Engineer: The target is a nuclear transport factor 2 family protein from Alphaproteobacteria.

Target sequence: MPSPSVLAAFVDLVHAGQFVEAYECFYAPSATVRENLEPPRVGLETLIAHERGVLARFKAVRGRAEAVLAAHDQVAINWVFEFDMGAGIVMTLEEMALQTWSGEKIVAERFYYDPAQMRPRGLEA

Starting binder: YDFSEDVIYVGRLILENPEEVSAEDVKEFLEVLEPFLEQADDPEMKAALGSVLRELRSLARRLEERERRR

Structure prediction before any mutation:
């Protein structure tokens, strides 16, 4: 079970936009990440490669934890992410992450979200 | 998660609302769109991204012309 200080450090990296560093610091080498019903991505190198690809395509990516709940070896986080598309347009993704920790490392994570919510802000009718 | 469909959606929204954007805005968005086209493997997705790219380039040119008349 991660300590409150470990959780805070993880969330702080994400808040600072240091997503790759968050993977490097807090995910186990064999960690898996799954989105909704899609097959999981497996292994830290795969997770980092995917994240670098996402980050390279947008002007900026920002994340904020709205709530963090922890019990035993599990952590649930309500995330809000913003993807800057340029032109004053931002796509927002609100999702829940369910993480399983082993000590101070994440070994499995699943994101739950409604894909239809990816509505841009900035070009409102 | 594959953002390609969302990028296409945004591109079409710009094309439907040209009065809401400047030529600079369109060029800025094109910088986001281009990597998605370059990295697309699915031919159908690649075609859709390419179509939106071409229309947005045309729009940027038209907006530049309009802005110069002032």
């Amino acid at each position: 079970m991660p300590s409150p200080s470990v959780l805070a450090a993880f969330v702080d990296l994400v808040h600072a936009g240091q997503f790759v560093e968050a993977y490097e610091c807090f995910y186990a080498p064999s960690a898996t990440v799954r989105e909704n019903l899609e097959p999981p991505r497996v292994g830290l190198e795969t997770l980092i490669a995917h994240e670098r690809g996402v980050l390279a395509r947008f002007k900026a990516v920002r994340g904020r934890a709205e709530a963090v709940l922890a019990a035993h070896d599990q952590v649930a986080i309500n995330w809000v992410f913003e993807f800057d598309m340029g032109a004053g347009i931002v796509m927002t993704l609100e999702e829940m992450a369910l993480q399983t920790w082993s000590g101070e490392k994440i070994v499995a994570e699943r994101f739950y979200y409604d894909p239809a919510q990816m509505r841009p802000r900035g070009l409102e009718a | 998660y594959d953002f390609s469909e969302d990028v296409i959606y945004v591109g079409r929204l710009i094309l439907e609302n040209p009065e809401e954007v400047s030529a600079e805005d369109v060029k800025e968005f094109l910088e986001v769109l281009e990597p998605f086209l370059e990295q697309a493997d699915d031919p159908e997705m690649k075609a859709a991204l390419g179509s939106v790219l071409r229309e947005l380039r045309s729009l940027a040119r038209r907006l530049e012309e309009r802005e110069r008349r002032r």

Analyst: All structures and outcomes here are model predictions, untested by experiment.

Engineer: The first trial is Y1F. The binder's Y1 rests on target Y113 and M118, with a backbone hydrogen bond to target E35. Which way does predicted binding move?

Analyst: Downward, with no reliable pose. Phenylalanine lacks only the hydroxyl, which may matter, though the contacts don't show why.

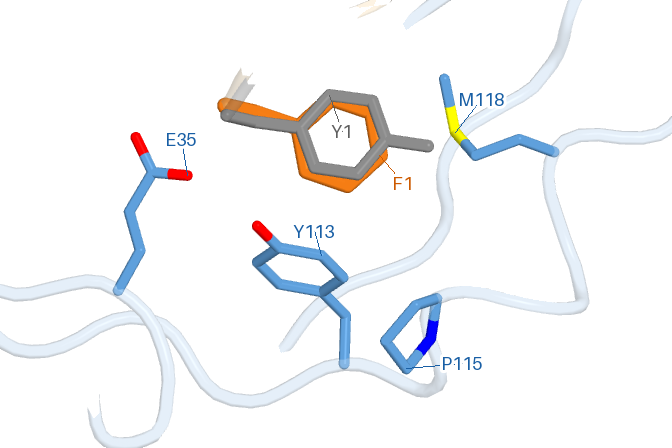
Y1F near target E35, Y113, P115 and M118, with the old side chain gray, the new one orange and target residues blue. Dashes in these pictures mark polar contacts in a single prediction; the text goes by what most predictions agree on, which may be fewer bonds.

Engineer: F3, in the binder's first helix, nestles among target V54, F58, F83, M91 and M118. Does F3I improve predicted binding?

Analyst: No, it worsens, and the binder's placement becomes uncertain. Isoleucine is hydrophobic too, but probably cannot fill this pocket as a flat ring does.

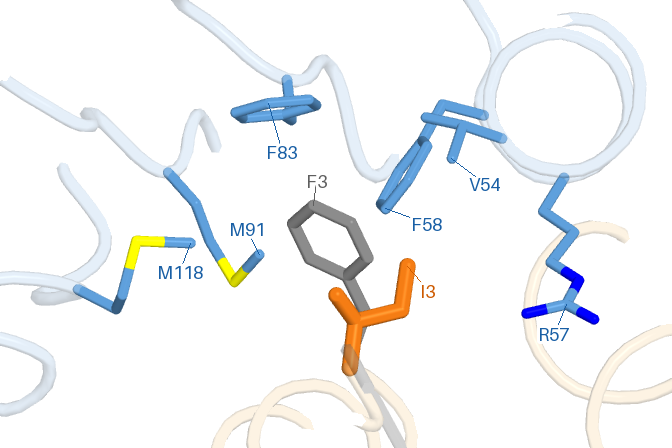
F3I, laid onto the earlier pose, among target V54, F58, F83, M91 and M118.

Engineer: E28, in the second helix, touches target G86 and hydrogen-bonds to the backbone of target A87. Is E28W predicted to bind more poorly?

Analyst: Yes, far more poorly, without a dependable pose. A bulky indole presumably cannot replace a carboxylate against this loop.

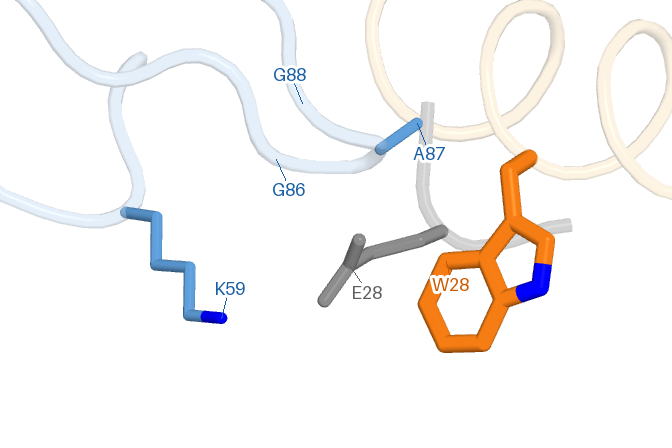
E28W beside target K59, G86 and A87.

Engineer: Y9, in the first helix, lies against target P120. Does predicted binding survive Y9W intact?

Analyst: Yes, essentially unchanged. Tryptophan also lies on P120, so either ring seems adequate. Tyrosine stays.

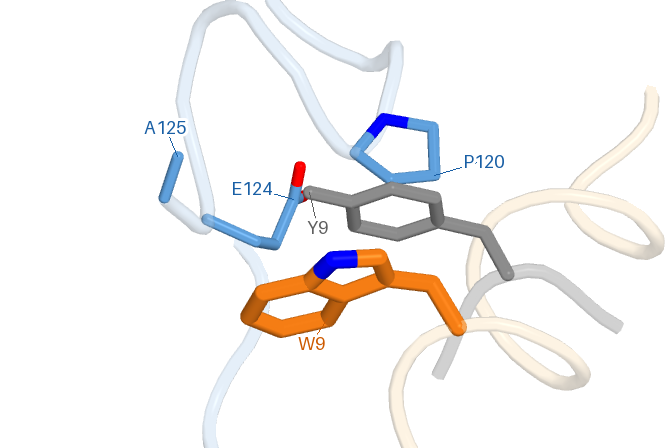
Y9W near target P120, E124 and A125.

Engineer: Verdict on E28A, which trims the glutamate contacting target G86 and A87?

Analyst: Detrimental in the prediction, and the pose is unsettled. Since a small residue also loses ground, bulk is unlikely to be the whole problem. The hydrogen bond probably matters.

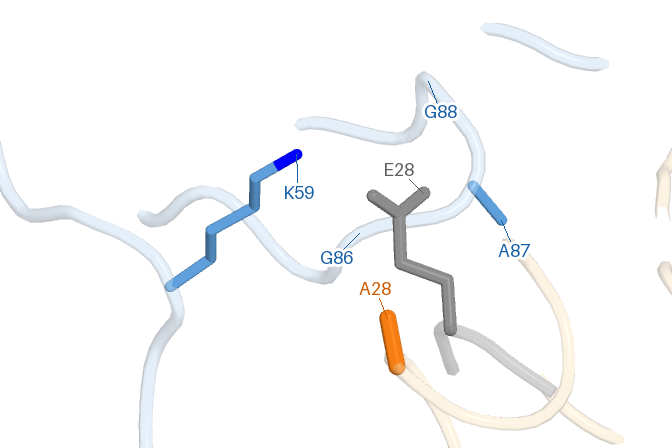
E28A beside target K59, G86 and A87.

Engineer: Evaluate F3L, in the pocket lined by target F58 and F83: better, worse or equivalent?

Analyst: Far worse, as modelled, with no trustworthy pose. Leucine branches differently from isoleucine, yet neither substitutes, suggesting a need for the ring's size and shape.

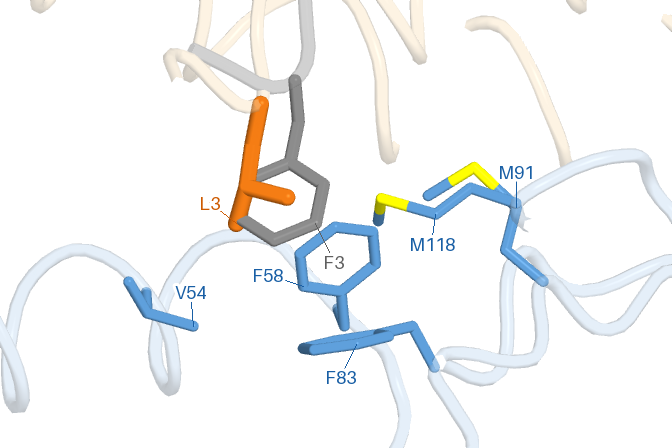
F3L among target V54, F58, F83, M91 and M118.

Engineer: The binder's E38, in the second helix, has no consistent target contact. Where does E38A take predicted binding?

Analyst: Nowhere; it stays about flat. Alanine makes no lasting contact either, which likely explains the indifference. The mutation is not kept.

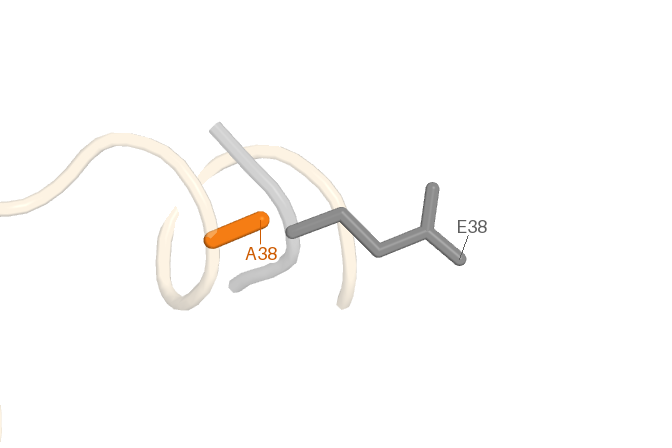
E38A, with no target residue close enough to draw.

Engineer: Does E28H, replacing the hydrogen-bond partner of target A87, help predicted binding?

Analyst: No, it falls sharply, and no clear pose emerges. Histidine can hydrogen-bond, but apparently lacks the reach or negative charge needed here.

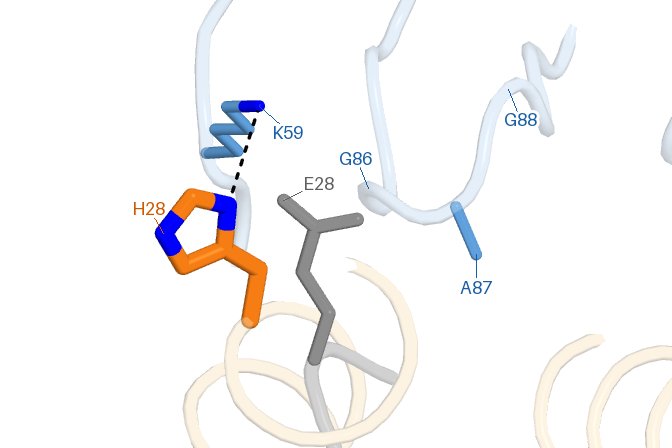
E28H beside target K59, G86 and A87.

Engineer: F36, in the second helix, leans on target R57 and F58. Is F36N a poorer binder in the model?

Analyst: No, a far better one, and it becomes the parent sequence. Asparagine still touches R57 and now hydrogen-bonds to its backbone. The binder's F3 also reaches target R57, V32 meets target F58, and Q39 bonds to the backbone of target G53. Swapping a large ring for a small amide may let the helix settle closer.

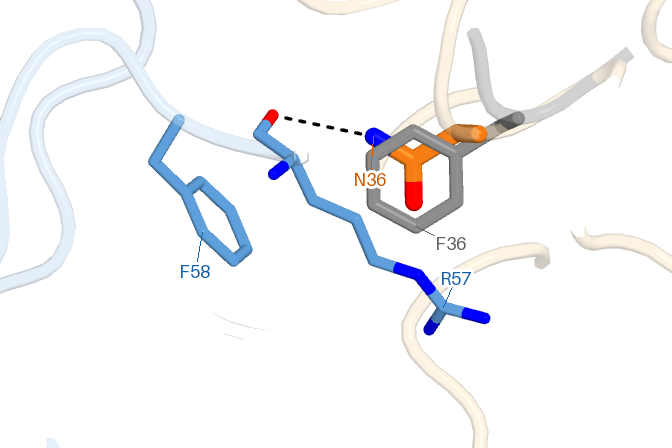
F36N beside target R57 and F58.

Engineer: In this parent sequence, Y1 touches target P115 and M118. Does predicted binding come through Y1F intact?

Analyst: No, it weakens. Phenylalanine contacts target Y113 and M118 and makes a backbone hydrogen bond to target E35, as tyrosine originally did. Those contacts don't explain the loss, but tyrosine is preferred in both backgrounds.

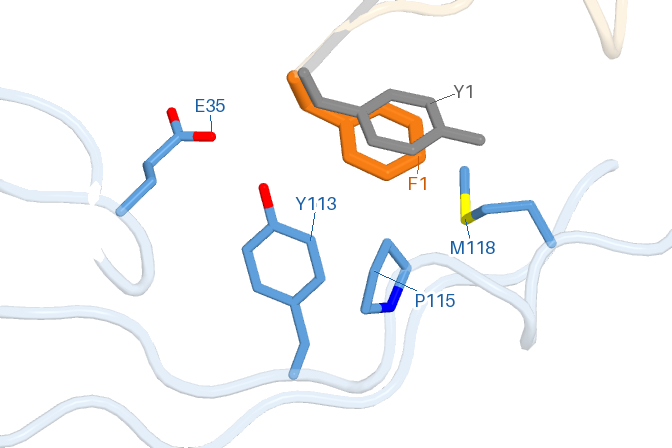
Y1F near target E35, Y113, P115 and M118.

Engineer: E28 still meets target G86 and bonds to target A87. What is the verdict on E28M?

Analyst: Strongly detrimental, by prediction. Methionine keeps the G86 contact but loses the hydrogen bond, and a new contact between binder D6 and target P120 doesn't compensate. Similar length without the carboxylate appears insufficient.

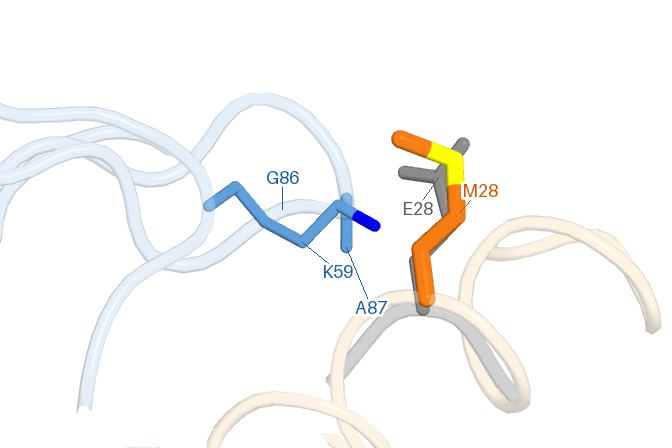
E28M beside target K59, G86 and A87.

Engineer: F29, in the second helix, sits against target M85. Is F29M better, worse or equivalent?

Analyst: Predicted to be worse, although methionine still touches M85. The binder's S4 and N36 gain hydrogen bonds to target R57, and the salt bridge with target K59 passes from E31 to E28. Meanwhile, F3 loses target M91 and V32 loses target F58. The rigid ring may hold the surrounding hydrophobic packing in place.

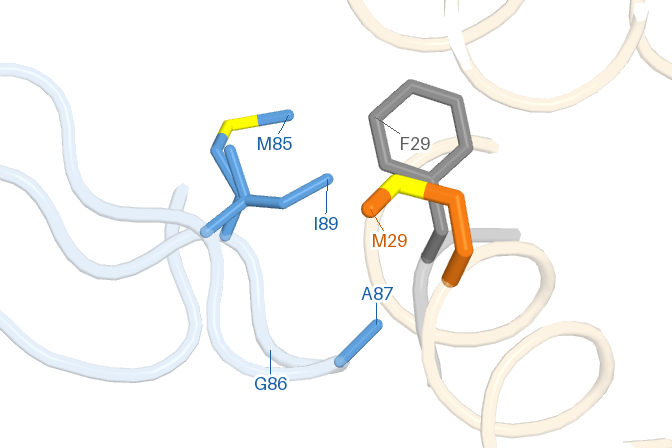
F29M near target M85, G86, A87 and I89.

Engineer: F3 now touches target R57 as well as its hydrophobic pocket. Which direction does predicted binding move with F3L in this background?

Analyst: Steeply downward, again without a reliable pose. The gain at position 36 doesn't appear to make the aromatic anchor dispensable.

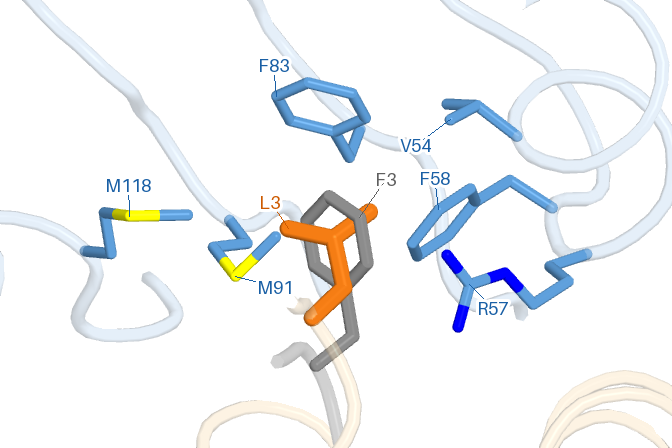
F3L among target V54, R57, F58, F83, M91 and M118.

Engineer: N36 touches target R57 and bonds to its backbone. Does N36Q make the binder bind better?

Analyst: No, predicted binding is far worse. Glutamine still touches R57, but the hydrogen bond disappears. Binder D6 gains target M118, while F3 loses target V54 and R57, and E28 loses target G86. One extra methylene probably misplaces the amide and nudges the binder aside.

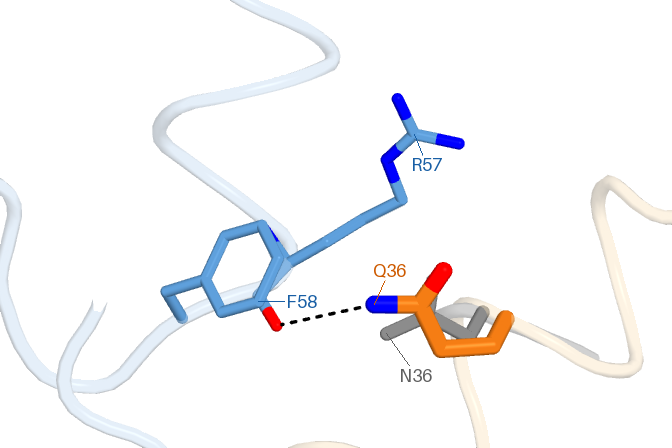
N36Q beside target R57 and F58.

Engineer: Is F29W, changing the ring against target M85, expected to bind more poorly than the parent sequence?

Analyst: Yes, much more poorly, with its placement in doubt. The indole may be too large. Together with the methionine result, this suggests a close fit for phenylalanine.

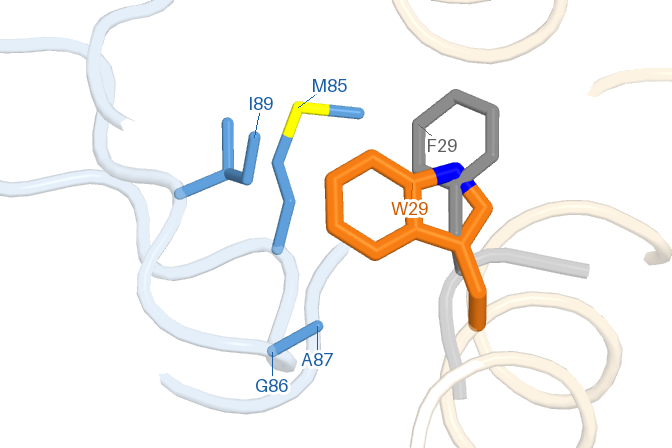
F29W near target M85, G86, A87 and I89.

Engineer: The binder's P35, in the second helix, contacts target A56 and R57. Does predicted binding survive P35A?

Analyst: Yes, and it improves, so the mutation joins the parent sequence. Alanine touches only R57. Binder N36 adds a hydrogen bond to R57, while Q39 loses its bonds to target G53 and R57. Proline cannot donate a backbone hydrogen bond, so alanine may give a more regular helix that presents N36 better.

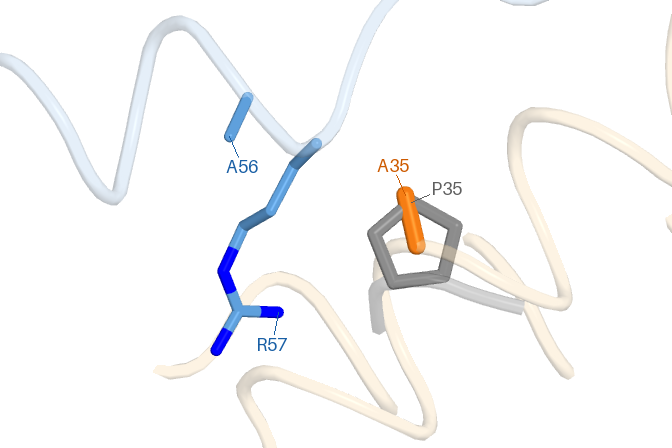
P35A beside target A56 and R57.

Engineer: L13, in the first helix, only grazes target L123. Verdict on L13I?

Analyst: Neutral, as computed. Isoleucine sits more fully against L123, but this peripheral contact seems to add little. Leucine stays.

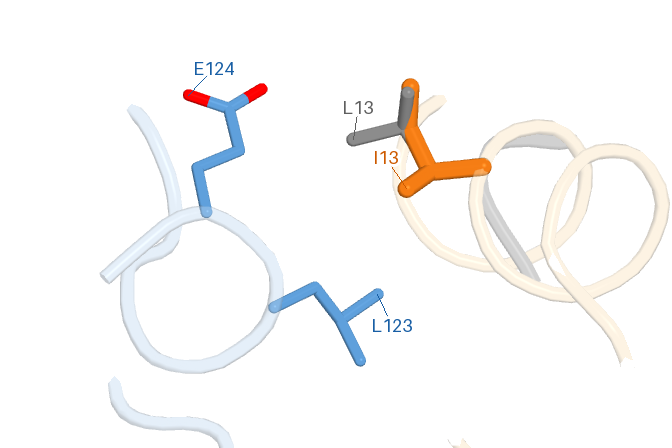
L13I near target L123 and E124.

Engineer: E20, in the loop between the binder's helices, has no stable target contact. Evaluate E20K: better, worse or equivalent?

Analyst: About equivalent in the prediction, so it is not kept. Lysine brushes target L123 and A125, and binder Q39 regains its bond to the backbone of target G53. Charge probably matters little this far out on the rim.

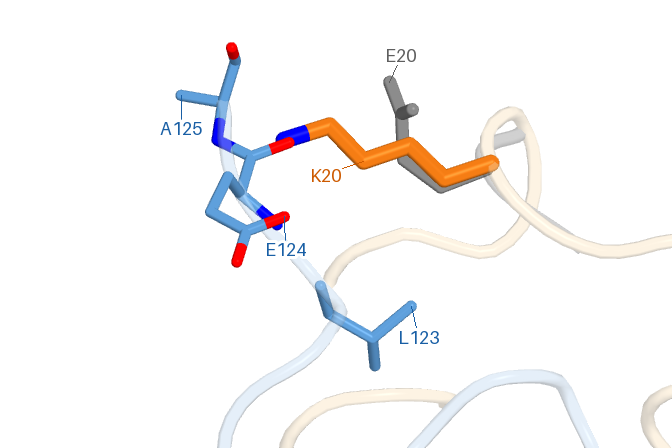
E20K near target L123, E124 and A125.

Engineer: V10, in the first helix, contacts target M85, I89 and P120. Which way does predicted binding go with V10A?

Analyst: Upward, and the mutation is kept. Alanine retains I89 and P120 but gives up M85. Binder I14 gains target I89, E28 takes over the salt bridge to target K59 from E31, and A35 loses target R57. Alanine suits helices better than valine does, and its smaller size may let neighbors settle against the target.

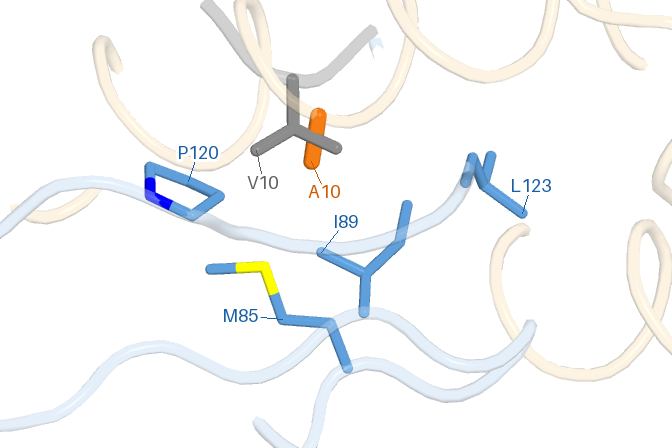
V10A among target M85, I89, P120 and L123.

Engineer: Which design comes out best overall?

Analyst: V10A/P35A/F36N, predicted to bind far better than the start, with a confidently modelled interface.

Final sequence: YDFSEDVIYAGRLILENPEEVSAEDVKEFLEVLEANLEQADDPEMKAALGSVLRELRSLARRLEERERRR

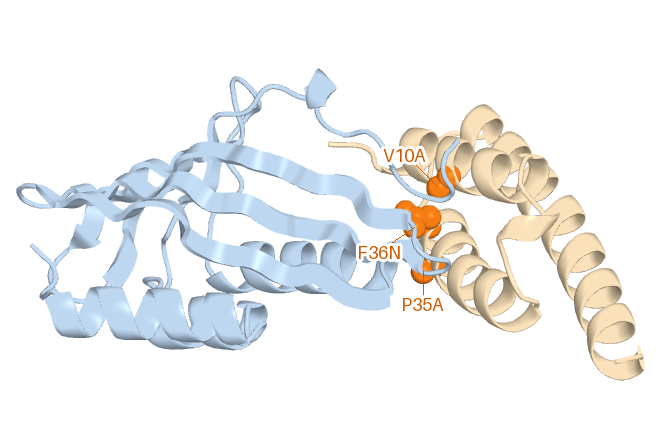
The final complex, with the target pale blue, the binder pale orange and the side chains that differ from the start as orange spheres.

Engineer: What does this target want from a binder?

Analyst: The predictions favor a hydrophobic center flanked by well-placed polar groups. Binder position 3 needs phenylalanine in the pocket of target V54, F58, F83, M91 and M118. Position 29 prefers phenylalanine against target M85, and position 1 prefers tyrosine near target M118.

On the polar side, they favor glutamate at 28, bonding to the backbone of target A87 and pairing with target K59, and asparagine at 36, short enough to bond neatly to the backbone of target R57. Alanine is favored over valine at 10 and over proline at 35. The substitutions tried at 9, 13, 20 and 38 make little difference.

The changes to avoid, going by the predictions, are aliphatic replacements at 3, a larger or more flexible side chain at 29, loss of the hydroxyl at 1 or the carboxylate at 28, and a longer amide or bulky ring at 36.